Student: The target is the putative thiosulfate sulfurtransferase GlpE from Helicobacter, possibly just one domain of it: MIDIREEEDYKNFHITDAIHLQDIAKISHIAKENPDKKILLYCYHGNTANSYTQELVRWGFENIYFLQENYEEFESLGIPLSFQK

The starting binder is a nanobody, numbered sequentially rather than by an antibody scheme: QVQLVESGGGSAQPGGSLRLSCAVSGSRFVIFSMGWFRQAPGKQRELVARIELNTGSTNYADSVKGRFTISRDNGWNTVYLQSNSLKPEDSAVYYCNVDLFLLISGRDEDYWGQGTQVTVSS

In silico complex, binder last:
Amino acid sequence: MIDIREEEDYKNFHITDAIHLQDIAKISHIAKENPDKKILLYCYHGNTANSYTQELVRWGFENIYFLQENYEEFESLGIPLSFQK
Amino acid sequence: QVQLVESGGGSAQPGGSLRLSCAVSGSRFVIFSMGWFRQAPGKQRELVARIELNTGSTNYADSVKGRFTISRDNGWNTVYLQSNSLKPEDSAVYYCNVDLFLLISGRDEDYWGQGTQVTVSS
């Protein structure tokens, strides 16, 4: 998973094992190096992650997906989270 | 919990049409692909059609190409199989299958519908 939110919000909490990355070119590099893996993007509400996914699909990537979920509901939905200590 | 809701099966005459639907409901997930399999009595389950939900890319069994069309609802968790020019050999139980990432388990999982009967009279 890739968290595309602001770094401060990622540090406060994020989906467990997610990495922080906002640069779409760097995301495309990860996708190119890992063609057999599904790359899942998420943000605050899913809209930016959707836009990134559609752009990467236009670039020819087939392994990019996005989460359409409000980050404020992640904990109540039972999504595994890592928190700042 | 993920559940598949299948509809649209039934009886048709040769040359007729049916439209199958499959909707995914339940726990939070990211859908990778969805499709339809079918199984006639005494035969193995076979792929009919599959669609990748991110790209819209489709794959069809040779026996249904040009007659069946799989499509997706925009941003929703529903796919349709438009089955035209039906033949008696299309008679089978049709099963929806979904491949998804389930957020609560953190794993790729696949789910099968309970099946819907399609009967084309001979």
């Amino acid at each position: 998973m890739i968290d595309i939110r602001e770094e401060e919000d990622y540090k406060n909490f994020h989906i467990t094992d997610a990495i922080h990355l906002q640069d779409i070119a760097k995301i495309s590099h990860i996708a190119k190096e890992n063609p057999d893996k599904k790359i899942l993007l998420y943000c605050y509400h899913g809209n930016t992650a959707n836009s990134y996914t559609q752009e990467l699909v236009r670039w020819g990537f087939e392994n990019i997906y996005f989460l359409q979920e409000n980050y404020e509901e992640f904990e109540s939905l039972g999504i595994p989270l890592s928190f700042q200590k | 919990q993920v559940q598949l809701v299948e509809s649209g099966g039934g009886s048709a005459q040769p040359g007729g049409s049916l439209r199958l639907s499959c909707a995914v409901s339940g726990s939070r997930f990211v859908i990778f692909s969805m499709g339809w399999f079918r199984q006639a009595p005494g035969k193995q389950r076979e792929l009919v059609a599959r669609i990748e939900l991110n790209t819209g890319s489709t794959n069809y069994a040779d026996s249904v190409k040009g007659r069946f069309t799989i499509s997706r609802d925009n941003g929703w968790n529903t796919v349709y199989l438009q089955s035209n020019s039906l033949k008696p050999e299309d008679s089978a139980v049709y099963y929806c299958n979904v491949d998804l990432f389930l957020l609560i388990s953190g794993r790729d999982e696949d789910y099968w519908g309970q099946g819907t009967q399609v009967t084309v009279s001979s």

Where does it sit?

Tutor: On a largely hydrophobic patch, including the target's Leu40, Tyr65, Leu67 and Ile79, bordered by charged residues such as Lys38, Glu62 and Glu69. All three binder loops, CDR1 to CDR3, contribute. Every structure and binding change here is a computational prediction, not a measurement. Each candidate is compared with the baseline, the best design so far.

Student: What does Arg28Ser in CDR1 do?

Tutor: Predicted affinity is much higher, making this the baseline. Arginine lay against the target's Leu77 and formed a salt bridge with Glu69; serine touches Ile79 instead. The binder's Ser27 now reaches target Leu77, while its Val30 and framework Trp76 reach Phe66. Removing a long side chain may let the loop settle closer.

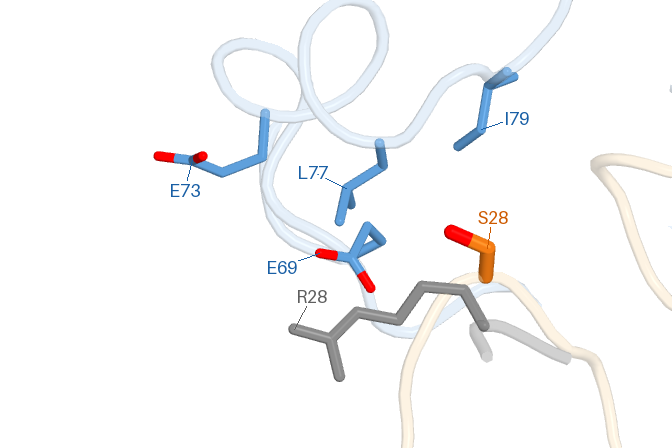
Arg28Ser near target Glu69, Leu77 and Ile79, with the old side chain gray, the new one orange and target residues blue. In every panel, a dashed line is a polar contact in that particular model; the text goes by what most predictions agree on, which may be fewer bonds.

Student: And Phe32Leu + Thr55Ala + Phe101Leu?

Tutor: That comes out far behind in the prediction, with no reliable placement on the target. All three swaps shrink side chains that touched it: Phe32 at the target's Lys38 and Tyr65, Thr55 at Glu62, and Phe101 at Leu40. Their effects can't be separated.

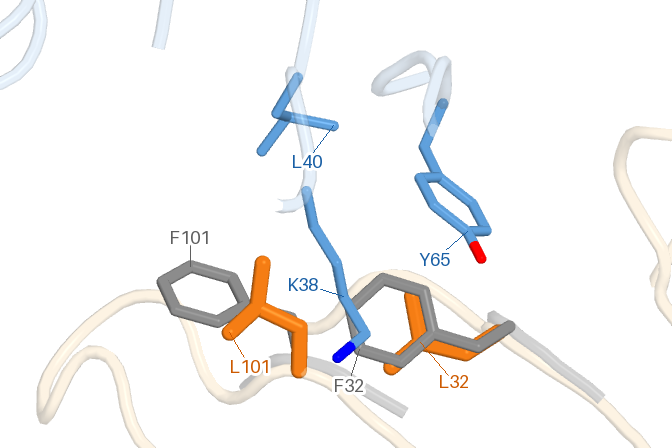
Phe32Leu and Phe101Leu with target Lys38, Leu40 and Tyr65.

Student: What about Leu100Val + Leu102Asp + Asp108Glu in CDR3?

Tutor: Predicted affinity is essentially unchanged, so the baseline stays. Positions 100 and 102 make no consistent target contact before or after, and glutamate preserves the salt bridge to the target's Lys38.

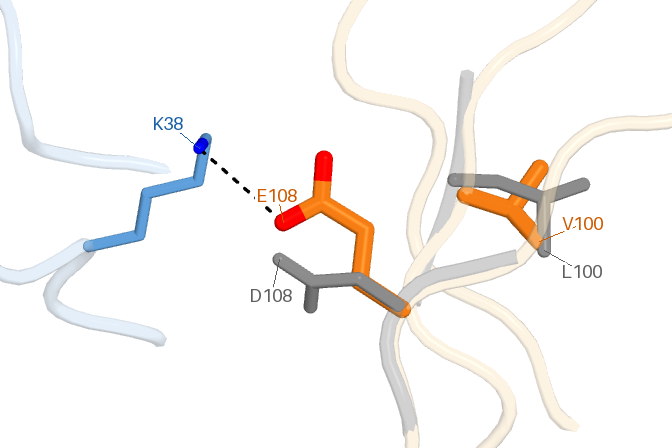
Asp108Glu and Leu100Val with target Lys38.

Student: Ser27Phe + Asn54Lys + Asp108Gln?

Tutor: It is expected to be a much weaker binder, and its position is uncertain. Ser27 touched the target's Leu77, Asn54 hydrogen-bonded to the backbone of Glu62 and Ile64, and Asp108 paired with Lys38. Added bulk or altered charge could be responsible.

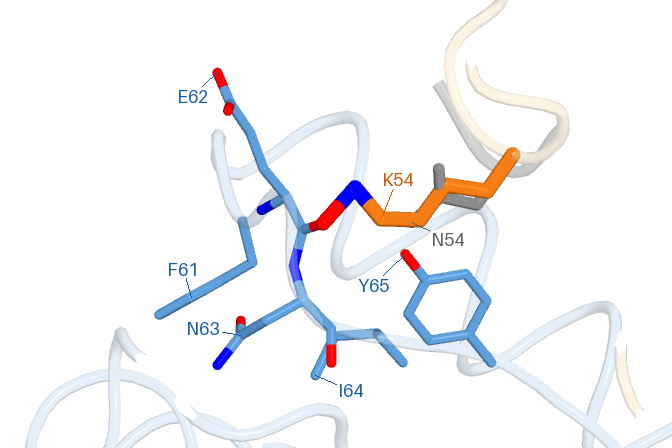
Asn54Lys with target Glu62, Ile64 and Tyr65.

Student: How does Phe32Trp + Thr55Val + Ile104Val fare?

Tutor: The modelled interaction gets much weaker. Trp32 and Val55 keep their predecessors' partners, and Val104 meets the target's Gly78. However, binder Val30 loses target Phe66, and the salt bridge to Lys38 goes. The larger ring might displace its neighbours, though that is only an inference.

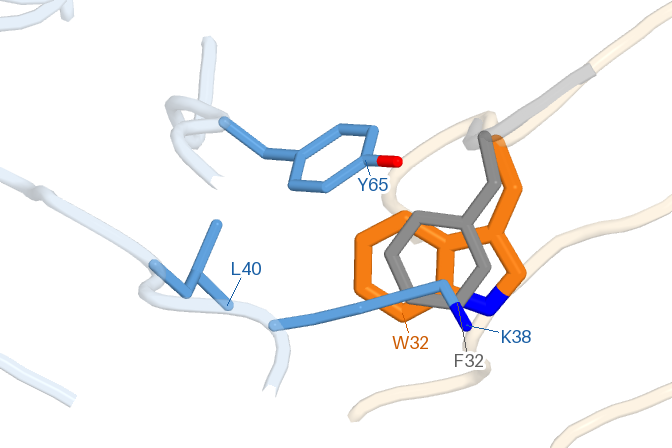
Phe32Trp with target Lys38, Leu40 and Tyr65.

Student: Ser27Lys + Val30Thr + Ile104Leu?

Tutor: Predicted affinity is far lower. Val30 nestled among the target's Leu40, Tyr65, Phe66 and Leu67, but threonine keeps only Tyr65. A hydroxyl probably suits that oily spot poorly, although the swap isn't isolated. Lys27 gains a salt bridge to target Glu73 and Leu104 touches Gly78, apparently without compensating.

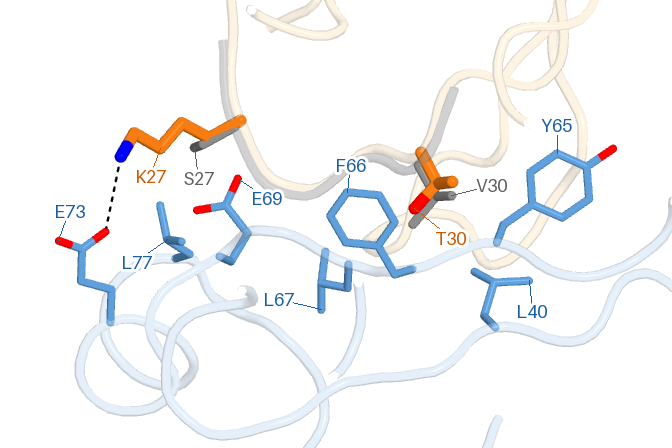
Val30Thr and Ser27Lys with target Leu40, Tyr65, Phe66, Leu67 and Glu73.

Student: What happens with Phe32Gln alone?

Tutor: The candidate comes out well behind in the prediction, with no trustworthy pose. Phenylalanine rested against the target's Tyr65 and Lys38. Flexible, polar glutamine presumably can't replace that flat, nonpolar surface.

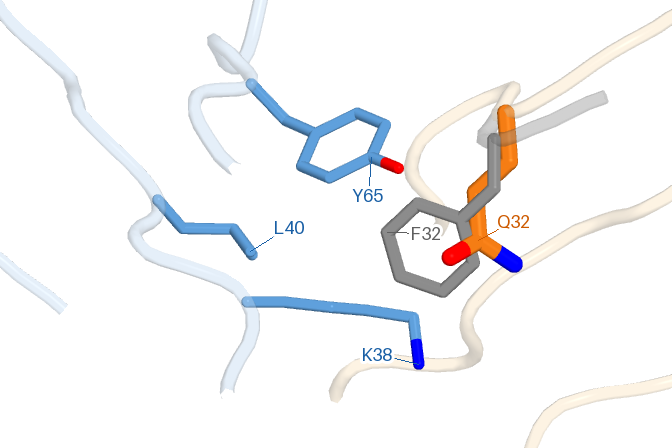
Phe32Gln with target Lys38, Leu40 and Tyr65.

Student: And Val30Met + Asn54Tyr + Leu103Tyr?

Tutor: A far weaker binder is expected. The pose shifts, though Met30 keeps valine's partners. Tyr54 trades asparagine's backbone hydrogen bonds for one to the target's Asn50, and lies against Thr53, Val57 and Phe66. Tyr103 adds target Glu69 and Leu77, while binder Ser27, Ser28 and Thr55 lose contacts.

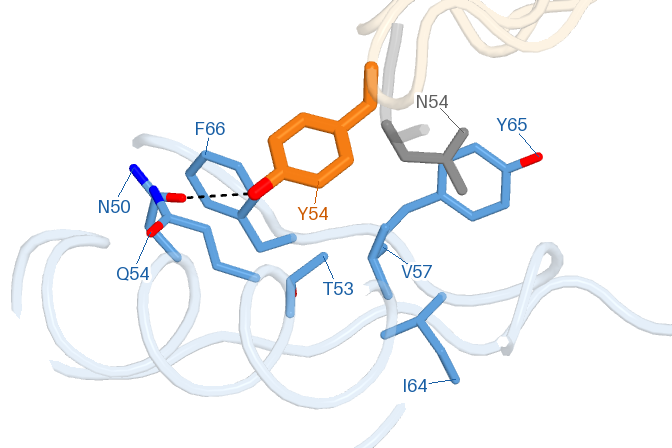
Asn54Tyr with target Asn50, Thr53, Val57 and Phe66.

Student: What does Leu103Tyr do by itself?

Tutor: Predicted affinity is again much lower. Tyrosine keeps leucine's contacts with the target's Leu67 and Ile79, reaches Leu77 and hydrogen-bonds to Glu69. Other contacts appear too, but binder Ser27, Ser28 and Val30 each lose one. The ring may crowd CDR1, so new contacts need not mean a better fit.

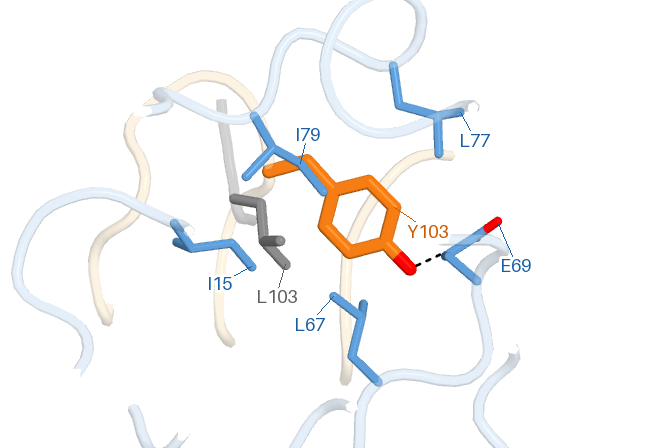
Leu103Tyr with target Leu67, Glu69, Leu77 and Ile79.

Student: Asn54Met + Ile104Val + Gly106Arg?

Tutor: This comes out ahead in the prediction and becomes the baseline. Met54 gives up the backbone hydrogen bonds and lies across the target's Thr53, Tyr65 and Phe66, a surface suited to a flexible, nonpolar chain. Where glycine had no steady partner, Arg106 forms a salt bridge with target Asp17 and touches Thr16 and Pro80. Val104 stays peripheral, and binder Asp108 loses its salt bridge. Either Met54 or Arg106 could explain the gain.

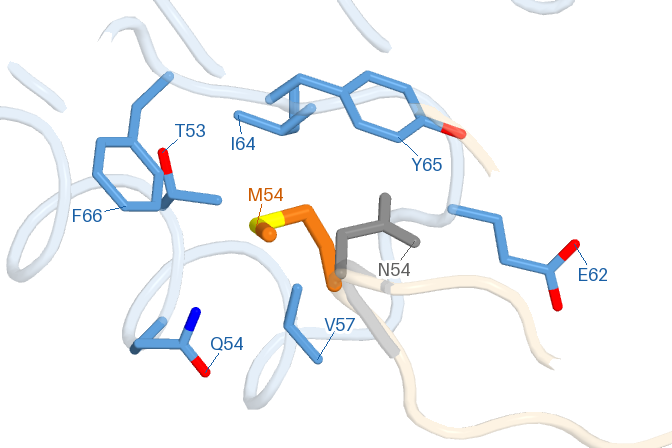
Asn54Met with target Thr53, Tyr65 and Phe66.

Student: From there, what about Asp108Asn?

Tutor: The modelled interaction holds about level, and the swap isn't kept. Aspartate now only grazes the target's Lys38, and asparagine has no steady partner, so there seems little to lose.

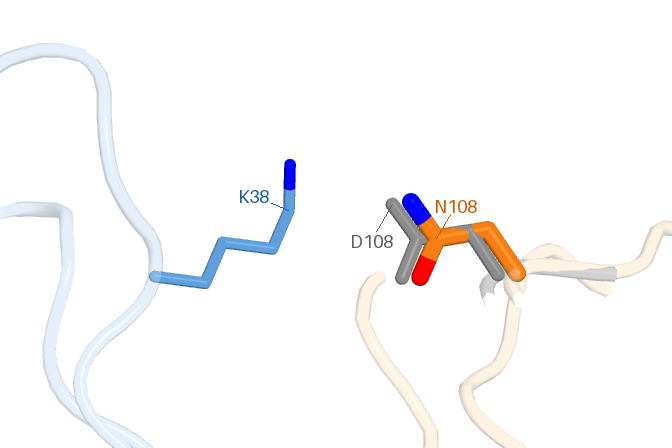
Asp108Asn with target Lys38.

Student: Met54Gly + Thr55Asn + Arg106Gly?

Tutor: Predicted affinity is a great deal lower. Gly54 merely skims the surface methionine covered, Asn55 moves from the target's Glu62 to Val57, and Gly106 loses all of arginine's contacts, including the bridge to Asp17.

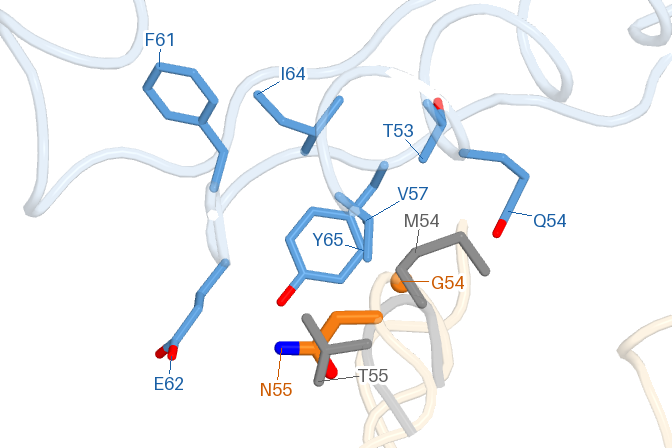
Met54Gly and Thr55Asn with target Thr53, Val57, Glu62 and Tyr65.

Student: And only Met54Gly?

Tutor: That too falls far behind in the prediction. Close contact with the target's Thr53, Tyr65 and Phe66 disappears, and binder Arg106 slips off target Thr16. A side chain seems to matter here, though this doesn't show that methionine beats the original asparagine.

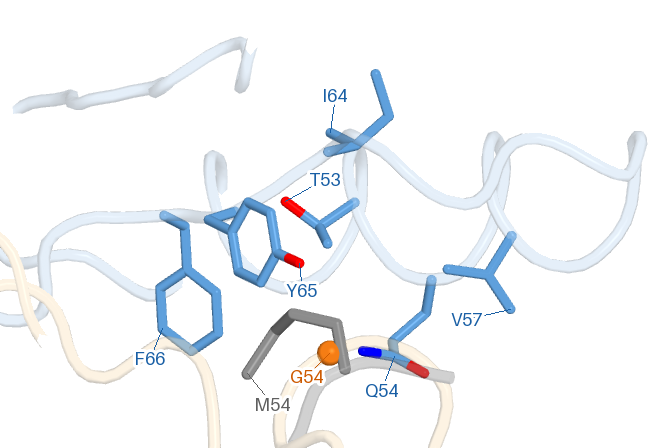
Met54Gly with target Thr53, Tyr65 and Phe66.

Student: Phe29Tyr + Phe32Ala + Leu103Ser?

Tutor: The modelled interaction gets far weaker, and the nanobody adopts a different pose. Ala32 loses the target's Leu40 and Tyr65, keeping only Lys38. Ser103 loses Leu67 and Ile79, while position 29 remains marginal. Stripping two hydrophobic anchors is the likely cause.

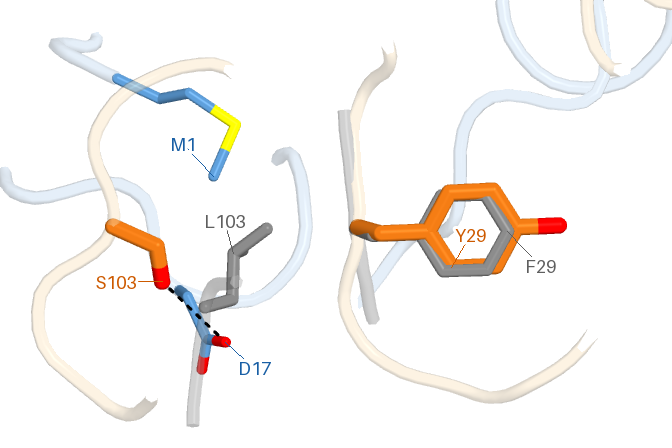
Leu103Ser and Phe29Tyr with target Met1 and Asp17, the old binder overlaid on the new pose.

Student: How about Arg106Lys?

Tutor: Predicted affinity hardly moves, so arginine stays. Lysine retains the salt bridge to the target's Asp17 and the contact with Pro80, and hydrogen-bonds to the backbone of Thr16. Either long, positive side chain appears to serve.

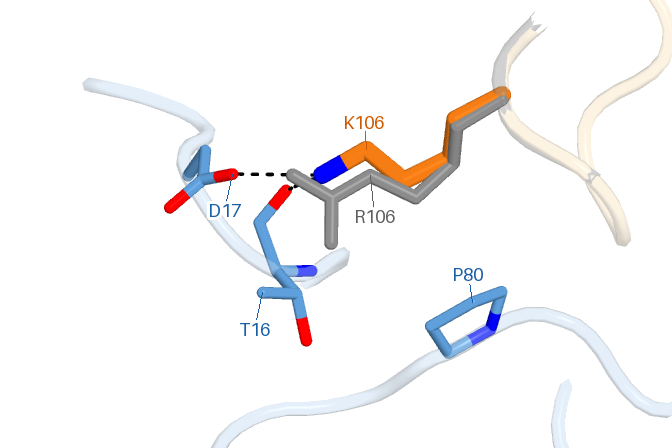
Arg106Lys with target Thr16, Asp17 and Pro80.

Student: Phe32Asp?

Tutor: It is expected to bind much more weakly. Aspartate touches the target's Lys38 and hydrogen-bonds to Tyr65 but loses Leu40, and binder Val30 comes away from target Phe66 and Leu67. New polar contacts, including Asp108's restored salt bridge, seemingly can't replace that hydrophobic packing.

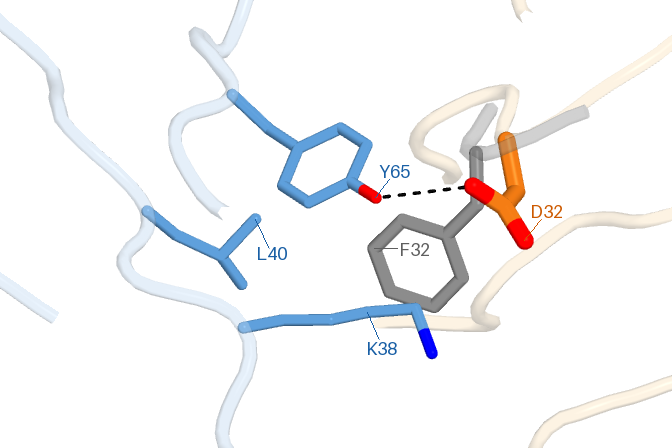
Phe32Asp with target Lys38, Leu40 and Tyr65.

Student: What does Val104Ile do?

Tutor: The prediction is about even, and valine stays. Both side chains just brush the target's Leu77, Gly78 and Pro80. This reversal suggests Ile104Val contributed little to the earlier gain.

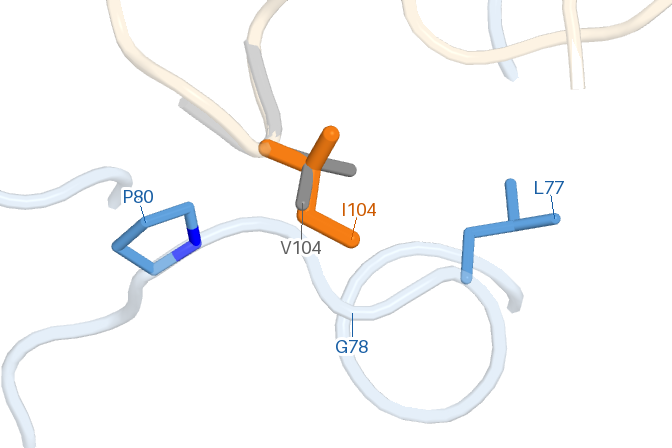
Val104Ile with target Leu77, Gly78 and Pro80.

Student: And Phe29Tyr + Phe32His + Arg106Asn?

Tutor: Predicted affinity is sharply lower, with no dependable pose. Phe29 made little contact, but histidine is more polar than the ring that met the target's Leu40 and Tyr65, and asparagine lacks the charge that paired with Asp17. Either change could contribute.

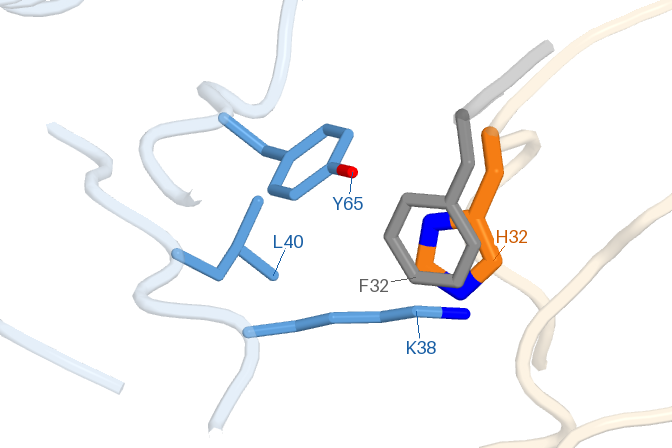
Phe32His with target Lys38, Leu40 and Tyr65.

Student: Which design is best overall?

Tutor: The one carrying Arg28Ser + Asn54Met + Ile104Val + Gly106Arg. It is expected to be a much stronger binder than the start, and its interface is confidently predicted: QVQLVESGGGSAQPGGSLRLSCAVSGSSFVIFSMGWFRQAPGKQRELVARIELMTGSTNYADSVKGRFTISRDNGWNTVYLQSNSLKPEDSAVYYCNVDLFLLVSRRDEDYWGQGTQVTVSS

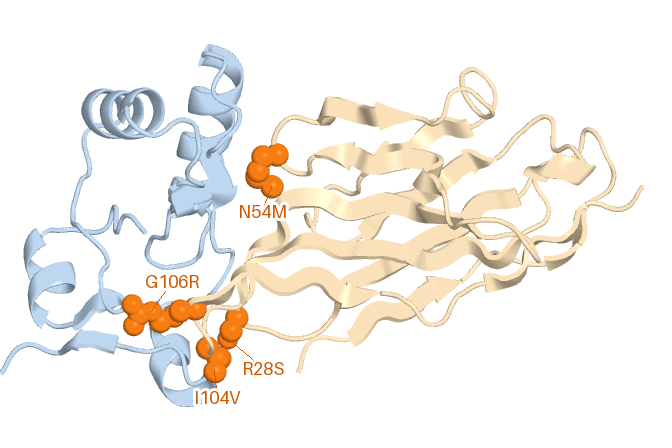
The final complex, with the target pale blue, the binder pale orange and side chains that differ from the start as orange spheres.

Student: So what does this target want from a binder?

Tutor: The predictions favor well-fitted hydrophobic side chains at the centre: Phe32 against the target's Lys38, Leu40 and Tyr65, Val30 against Tyr65, Phe66 and Leu67, and Leu103 against Met1, Leu67 and Ile79. The binder's Phe101 and Trp76 add contacts with target Leu40 and Phe66.

Around that centre, they favor small serine at binder position 28, methionine at 54 across the target's Thr53, Tyr65 and Phe66, and arginine or lysine at 106 facing its Asp17. Binder positions 100, 102, 104 and 108 tolerate some of the swaps tried with little predicted change.

They argue against polar replacements for Phe32, glycine at 54, tyrosine at 103, and any new salt bridge or hydrogen bond that comes at the cost of the central packing.